User: What is the target?

Expert: It is a DUF3892 domain-containing protein from Hyphomicrobiales, possibly just one domain of it. Its site spans strands, a helix and loops, mixing aromatic and positively charged side chains. All structures and outcomes here are computed, not measured.

User: These are the sequences, each numbered sequentially rather than by an antibody scheme.

Target: MATYRIDCVHKPNRMSRHEHITDVGGPKPEGGRWRGKVENVVRSIENKQHRFYTQQGDSTAWVAVRKSPSGRKFIQTHADGVWTDNLLALDECST

Starting nanobody: DVQLQASGGGSVQAGGSLRLSCVASQNIYDGMDMGWYRQVPGSQRERVALIFIGKIKYAGSVEGRFTISRDNAKNSIYLQMNNLKPEDSAVYYCRAFDSREYWGQGTQVTVSS

Backbone model:
Amino acid sequence: MATYRIDCVHKPNRMSRHEHITDVGGPKPEGGRWRGKVENVVRSIENKQHRFYTQQGDSTAWVAVRKSPSGRKFIQTHADGVWTDNLLALDECST
Amino acid sequence: DVQLQASGGGSVQAGGSLRLSCVASQNIYDGMDMGWYRQVPGSQRERVALIFIGKIKYAGSVEGRFTISRDNAKNSIYLQMNNLKPEDSAVYYCRAFDSREYWGQGTQVTVSS
């Protein structure tokens, strides 16, 4: 199971919450960068194909799938049994 | 919606090589799960090779002989098939997942002994 770092997100505006993140991206282990739609990341996590994380210094927060009250799936970081806001702190993914 | 067009199939003698191509109707990108599947009549479609971000996965029966690659600039993935065997004969399908699953039409590969 491959593990990828997320270091950027795309959302409609600065005040958007986790359920409005549409894209994420990060470095590829072999060099270069990747970008993916949240729906594809959700599928990858639920099928147990890949793991995703954020890194701030020595602090790692793992990405997990959540459901909104409307049933729409989205991603958010999770550490020590608590949902965290690490994705919202990331830079905007470049085009 | 993504439309996928597979090509490059044909007949070849055992030990030969073929290169399959799959062109997408829209831009492809690393976070799009793509790959190749194959099917012989009377059997289920089987996974041959997958590519997602920097991870490539092969069926054990083709590992070392087949190489999948992705060229985002050409909206294409490829399957280089070397040292072909009669048991590789099948219809090969291109597949993508981008919010939902998309399949191309197949391309026939026939390997004669």
């Amino acid at each position: 199971m491959a593990t990828y770092r997320i270091d950027c997100v795309h959302k409609p505006n600065r005040m958007s919450r986790h359920e409005h993140i549409t894209d994420v991206g990060g470095p590829k282990p072999e060099g270069g960068r990747w970008r993916g739609k949240v729906e594809n990341v959700v599928r990858s996590i639920e099928n147990k194909q890949h793991r995703f994380y954020t890194q701030q210094g020595d602090s790692t927060a793992w990405v997990a799938v959540r459901k909104s009250p409307s049933g729409r799936k989205f991603i958010q970081t999770h550490a020590d049994g608590v949902w965290t806001d690490n994705l919202l702190a990331l830079d905007e993914c470049s085009t | 919606d993504v439309q996928l067009q597979a090509s490059g199939g044909g007949s070849v003698q055992a030990g030969g090589s073929l290169r399959l191509s799959c062109v997408a109707s829209q831009n492809i990108y690393d976070g799009m799960d793509m790959g190749w599947y194959r099917q012989v009549p009377g059997s289920q479609r089987e996974r041959v090779a997958l590519i997602f971000i920097g991870k490539i996965k092969y069926a054990g029966s083709v590992e070392g002989r087949f190489t999948i690659s992705r060229d985002n600039a050409k909206n294409s993935i490829y399957l280089q098939m070397n040292n072909l065997k009669p048991e590789d004969s099948a219809v090969y399908y291109c597949r993508a997942f981008d919010s939902r699953e998309y399949w191309g039409q197949g391309t026939q590969v026939t390997v004669s002994s």

Binder D33 forms a salt bridge with target R43, K55 lies against target A2 and H50, and F97 against target N40 and R43. With D33E, K55F and F97W, would binding suffer?

Expert: No, predicted binding improves, and all three edits carry forward. E33 keeps the salt bridge, F55 keeps the old contacts, including a backbone hydrogen bond to target Y4, and W97 rests on target R43. Larger rings may cover the surface better, but no single edit can be credited.

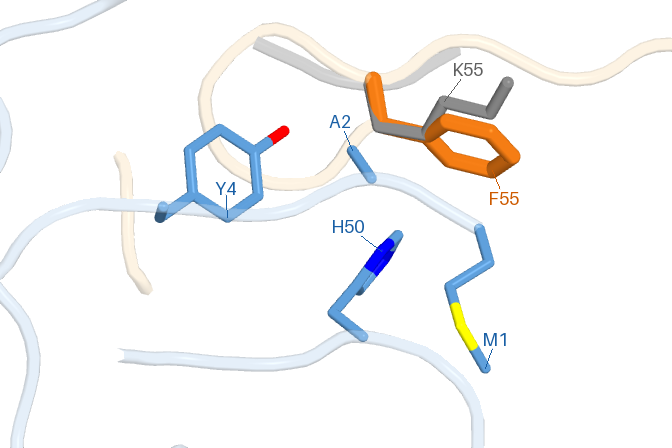
K55F near target A2, Y4 and H50, with the old side chain gray, the new one orange and target residues blue. Only one of the repeated predictions is pictured each time, with dashes for its possible hydrogen bonds; the text follows the consensus of the predictions, so the two can differ.

User: Binder D30 pairs with target K28 and touches W34, M32 grazes target N40, and W97 rests on target R43. Does a variant with D30I, M32A and W97Y at least match the best design so far?

Expert: No, it falls far short, with no reliable binding pose predicted. Losing the D30 salt bridge is one possible cause among the three edits.

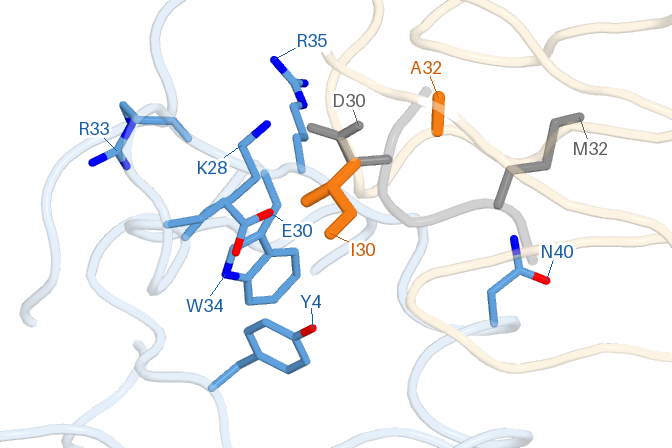
D30I and M32A near target K28, W34 and N40.

User: Binder G31 hydrogen-bonds through its backbone to target R35 and N40, R95 sits near the like-charged target R43, and D98 bonds to target K37 and N40. Are G31L, R95I and D98Y likely to make the binder stickier?

Expert: No, it is predicted to be far less sticky, with no dependable pose. Crowding at 31 or the lost charge at 98 could be responsible.

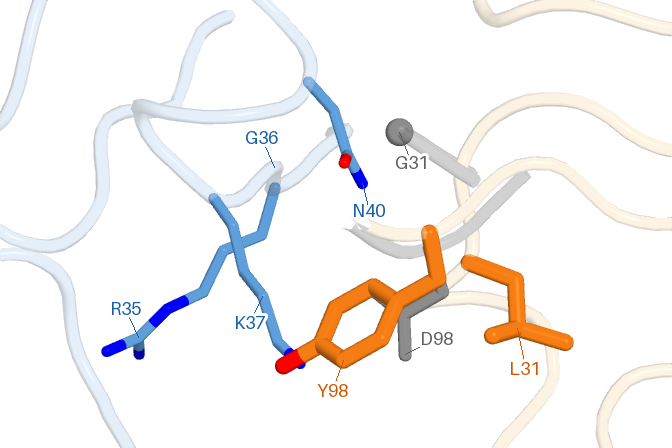
G31L and D98Y laid onto the earlier pose, near target R35, K37 and N40.

User: Binder E33 and D98 pair with target R43 and K37, while binder F52 nestles among target Y4, S44, H50 and F52. Would E33G, F52I and D98A hurt binding?

Expert: Yes, severely in the prediction, which finds no convincing pose. Two salt bridges and a ring disappear together, so their effects cannot be separated.

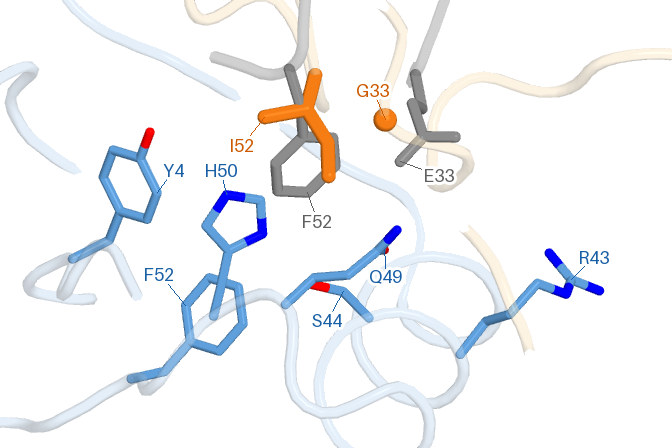
F52I and E33G near target Y4, R43, H50 and F52.

User: Binder Y29 lies on target G36 and K37 and hydrogen-bonds to N40. F55 covers target A2 and H50, and D98 pairs with target K37. Does combining Y29W, F55Y and D98T hold up against the best design so far?

Expert: No, predicted binding is far worse and the pose is uncertain. Every variant replacing D98 has fared badly, though always alongside other edits.

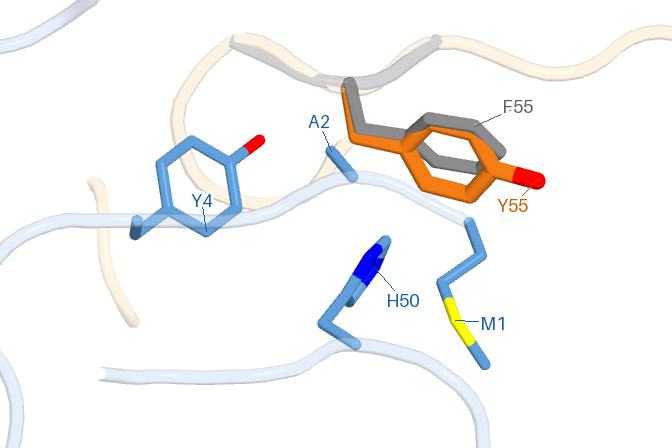
F55Y laid onto the earlier pose, near target A2, Y4 and H50.

User: Binder S99 offers a backbone hydrogen bond to target N40. Is S99K likely to be stickier?

Expert: Yes, it is predicted to be stickier and becomes the best design so far. K99 keeps that bond and reaches target K37 and E39. The added contact, with an acidic residue nearby, probably outweighs repulsion from K37.

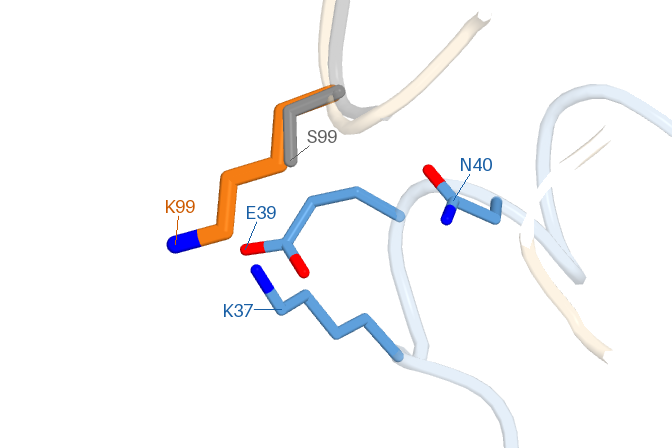
S99K near target K37, E39 and N40.

User: Binder Y29 has its ring on target G36 and K37 and a hydrogen bond to N40. Would binding suffer with Y29R?

Expert: Yes, predicted binding drops sharply. R29 loses those contacts and sits near target R35, apparently trading a good fit for charge repulsion.

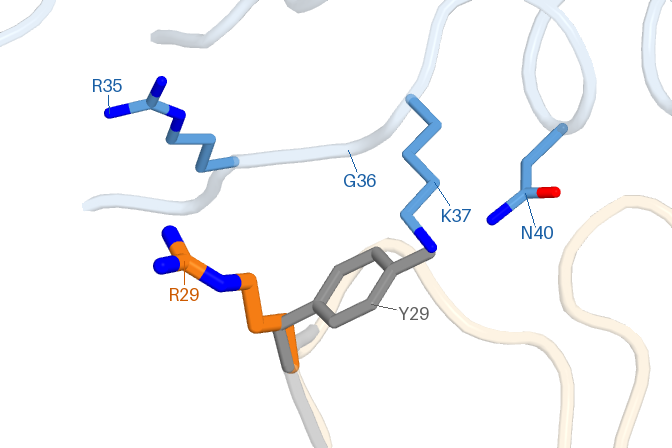
Y29R near target R35, G36, K37 and N40.

User: Binder I53 tucks against target Y4, K28 and W34. Is I53L at least as good as the best design so far?

Expert: No, it is predicted to be much worse, without a trustworthy pose. Leucine is equally large but branches farther from the backbone, so shape probably matters here.

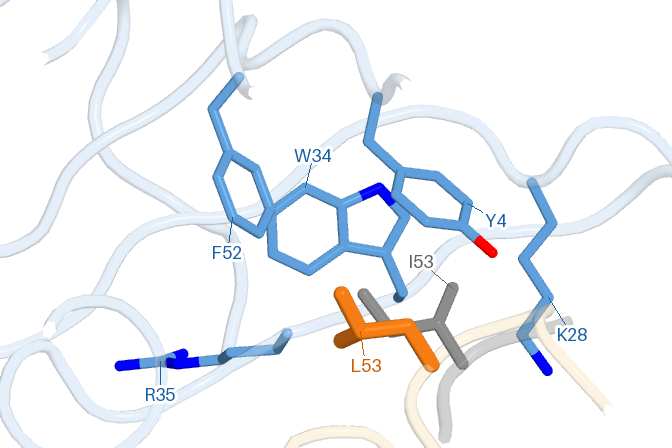
I53L near target Y4, K28 and W34.

User: Binder G54 only brushes target Y4 and E30. Should G54Y make it stickier?

Expert: Yes, predicted binding improves, and the edit is kept. Y54 lies against target Y4, K28 and P29 and hydrogen-bonds to the backbone of T3. Binder I53 trades target K28 for F52, while F55 gains target M1 and loses its bond to Y4. Tyrosine seems to fill unused space.

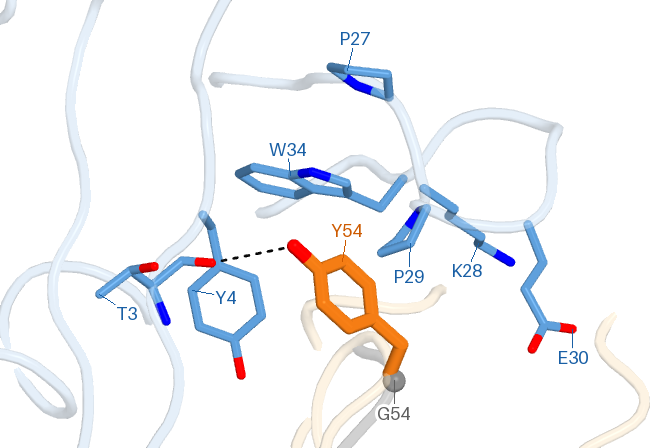
G54Y near target T3, Y4, K28 and P29.

User: Binder R95 sits close to target R43, both positive. Would R95I alone weaken binding?

Expert: No, it is predicted to hold about steady, and R95 stays. I95 makes no lasting target contact. Binder W97 gains target E39, but D98 loses its bond to target N40 and I53 its contact with target F52. Any relief from repulsion may be small or offset.

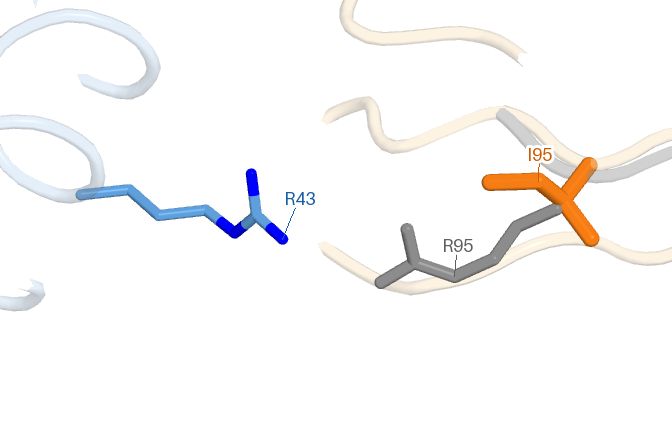
R95I near target R43.

User: Binder G31 bonds backbone to backbone with target R35, and also to N40. Does G31Q measure up to the best design so far?

Expert: No, the prediction is far poorer and yields no credible pose. Such a close backbone approach probably leaves no room for a side chain, which would also fit the variant containing G31L.

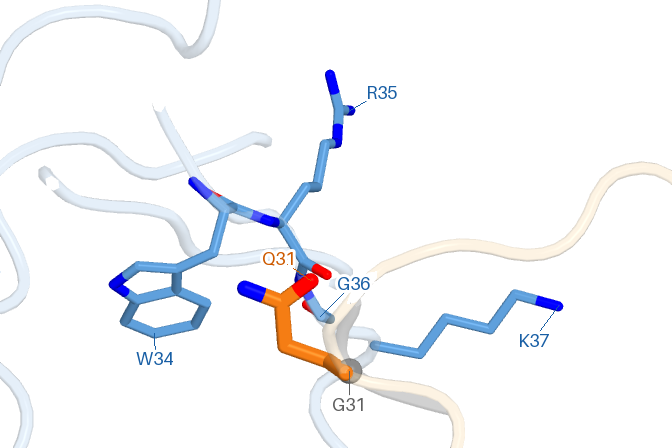
G31Q laid onto the earlier pose, near target W34, R35 and G36.

User: Binder Y54 bonds to target T3 and touches Y4, K28 and P29. Is Y54L likely to be stickier?

Expert: No, it is expected to be much less sticky, with no settled pose. Leucine lacks both the flat ring and the hydroxyl, and either could matter.

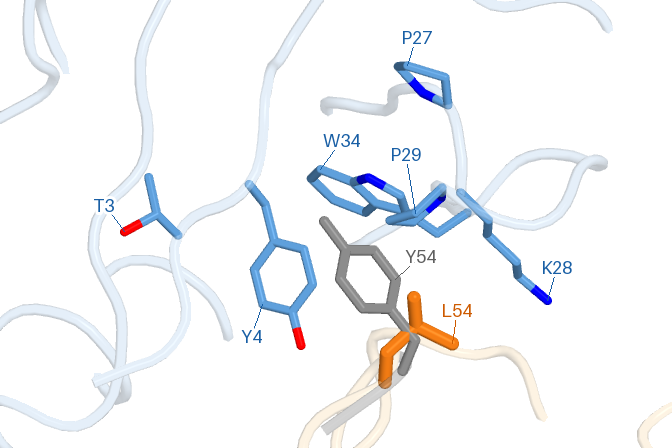
Y54L near target T3, Y4, K28 and P29.

User: Binder F52 sits among target Y4, S44, H50 and F52. Would F52L cost any binding?

Expert: Yes, the predicted loss is large. L52 touches only target H50, with a backbone hydrogen bond to Y4, and binder F55 loses target M1. Leucine probably underfills this aromatic pocket.

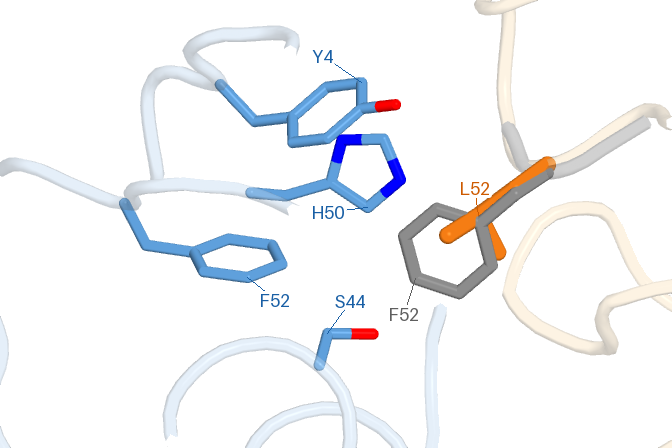
F52L near target Y4, S44, H50 and F52.

User: With F52P in that same pocket, does the variant equal the best design so far?

Expert: No, it is predicted to fall far below it, and no firm pose emerges. Proline removes the aromatic ring and may also distort the backbone.

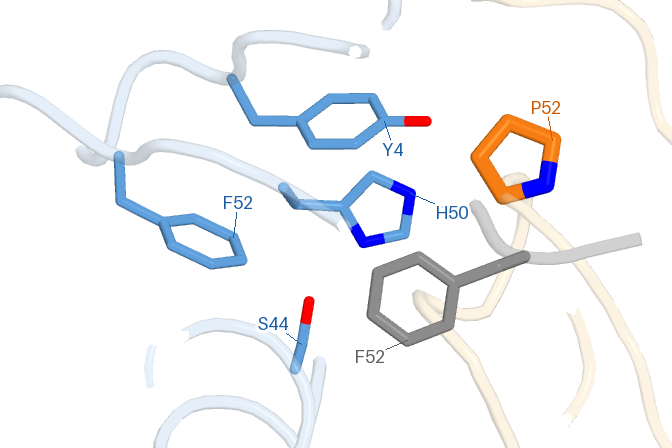
F52P near target Y4, S44, H50 and F52.

User: Binder Y54 has its ring against target Y4, K28 and P29, plus the bond to T3. Might Y54F be stickier?

Expert: No, predicted binding is far weaker. The pose shifts, F54 lands on target R35, and binder F55 leaves target M1. Since glycine is tolerated but leucine and phenylalanine are not, a bulky residue here seems to need the hydroxyl as an anchor.

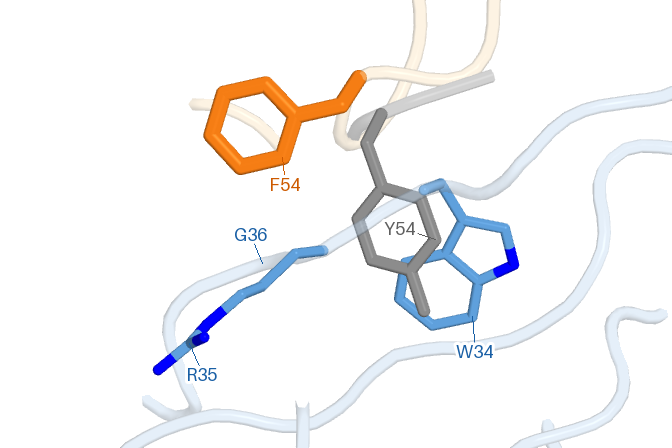
Y54F near target W34, R35 and G36, with the old binder laid onto the new pose.

User: Binder K99 touches target E39, lies near K37 and bonds through its backbone to N40. Would binding suffer with K99R?

Expert: No, it is predicted to stay about level, so K99 remains. R99 makes the same contacts, suggesting that either long, positive side chain serves.

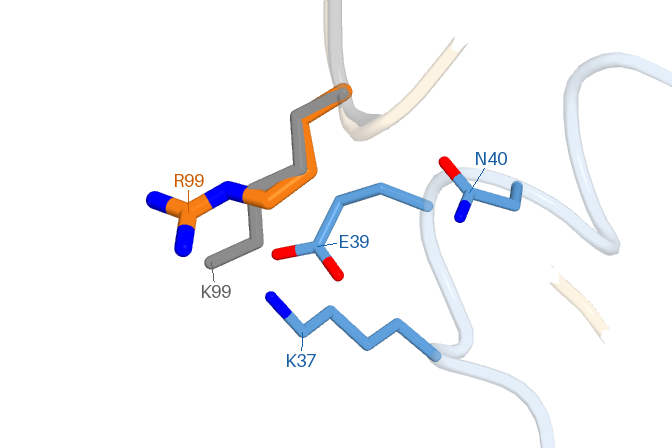
K99R near target K37, E39 and N40.

User: Binder F52 contacts target Y4, S44, H50 and F52. Does F52I on its own keep pace with the best design so far?

Expert: No, it is predicted to be far worse, with no reliable pose. Like leucine and proline, isoleucine seems unable to replace the ring. This edit could by itself explain the earlier loss with E33G and D98A.

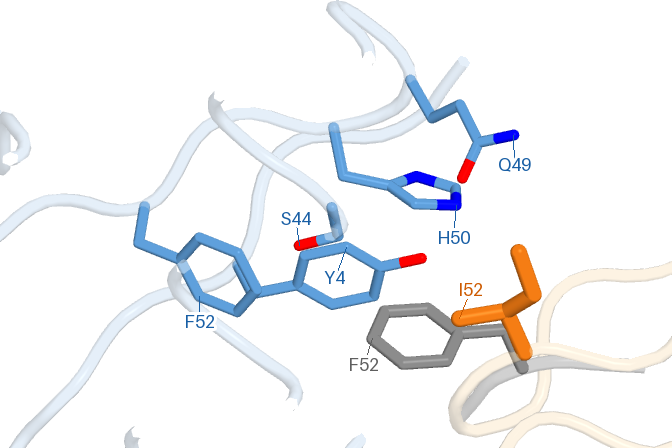
F52I laid onto the earlier pose, near target Y4, S44, H50 and F52.

User: Which design is best overall?

Expert: The one carrying D33E, G54Y, K55F, F97W and S99K. Its predicted binding is far better than the starting design's, and its interface is modelled with confidence.

Final sequence: DVQLQASGGGSVQAGGSLRLSCVASQNIYDGMEMGWYRQVPGSQRERVALIFIYFIKYAGSVEGRFTISRDNAKNSIYLQMNNLKPEDSAVYYCRAWDKREYWGQGTQVTVSS

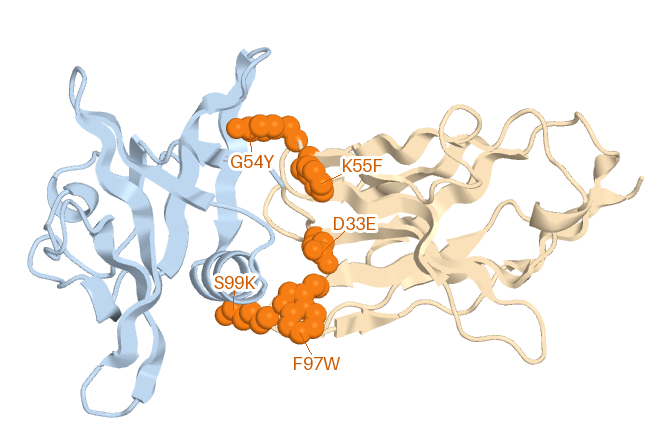
The whole final complex, with the target pale blue, the binder pale orange and side chains that differ from the start as orange spheres.

User: What does this target want from a binder?

Expert: The predictions favor a closely fitted CDR2: phenylalanine at 52 in the pocket by target H50, isoleucine at 53 against target Y4 and W34, and tyrosine at 54 bonding to target T3. In CDR1 they favor tyrosine at 29 and glycine at 31, along target R35 to K37. In CDR3, lysine or arginine at 99 suits the spot beside target E39, while 95 tolerates arginine or isoleucine.

Acidic residues at binder 30, 33 and 98 complement target K28, R43 and K37, and rings at 55 and 97 add coverage, though none of these is tested alone. The predictions argue against arginine at 29, a bulky side chain at 31, losing the ring at 52, leucine at 53, and bulk without a hydroxyl at 54.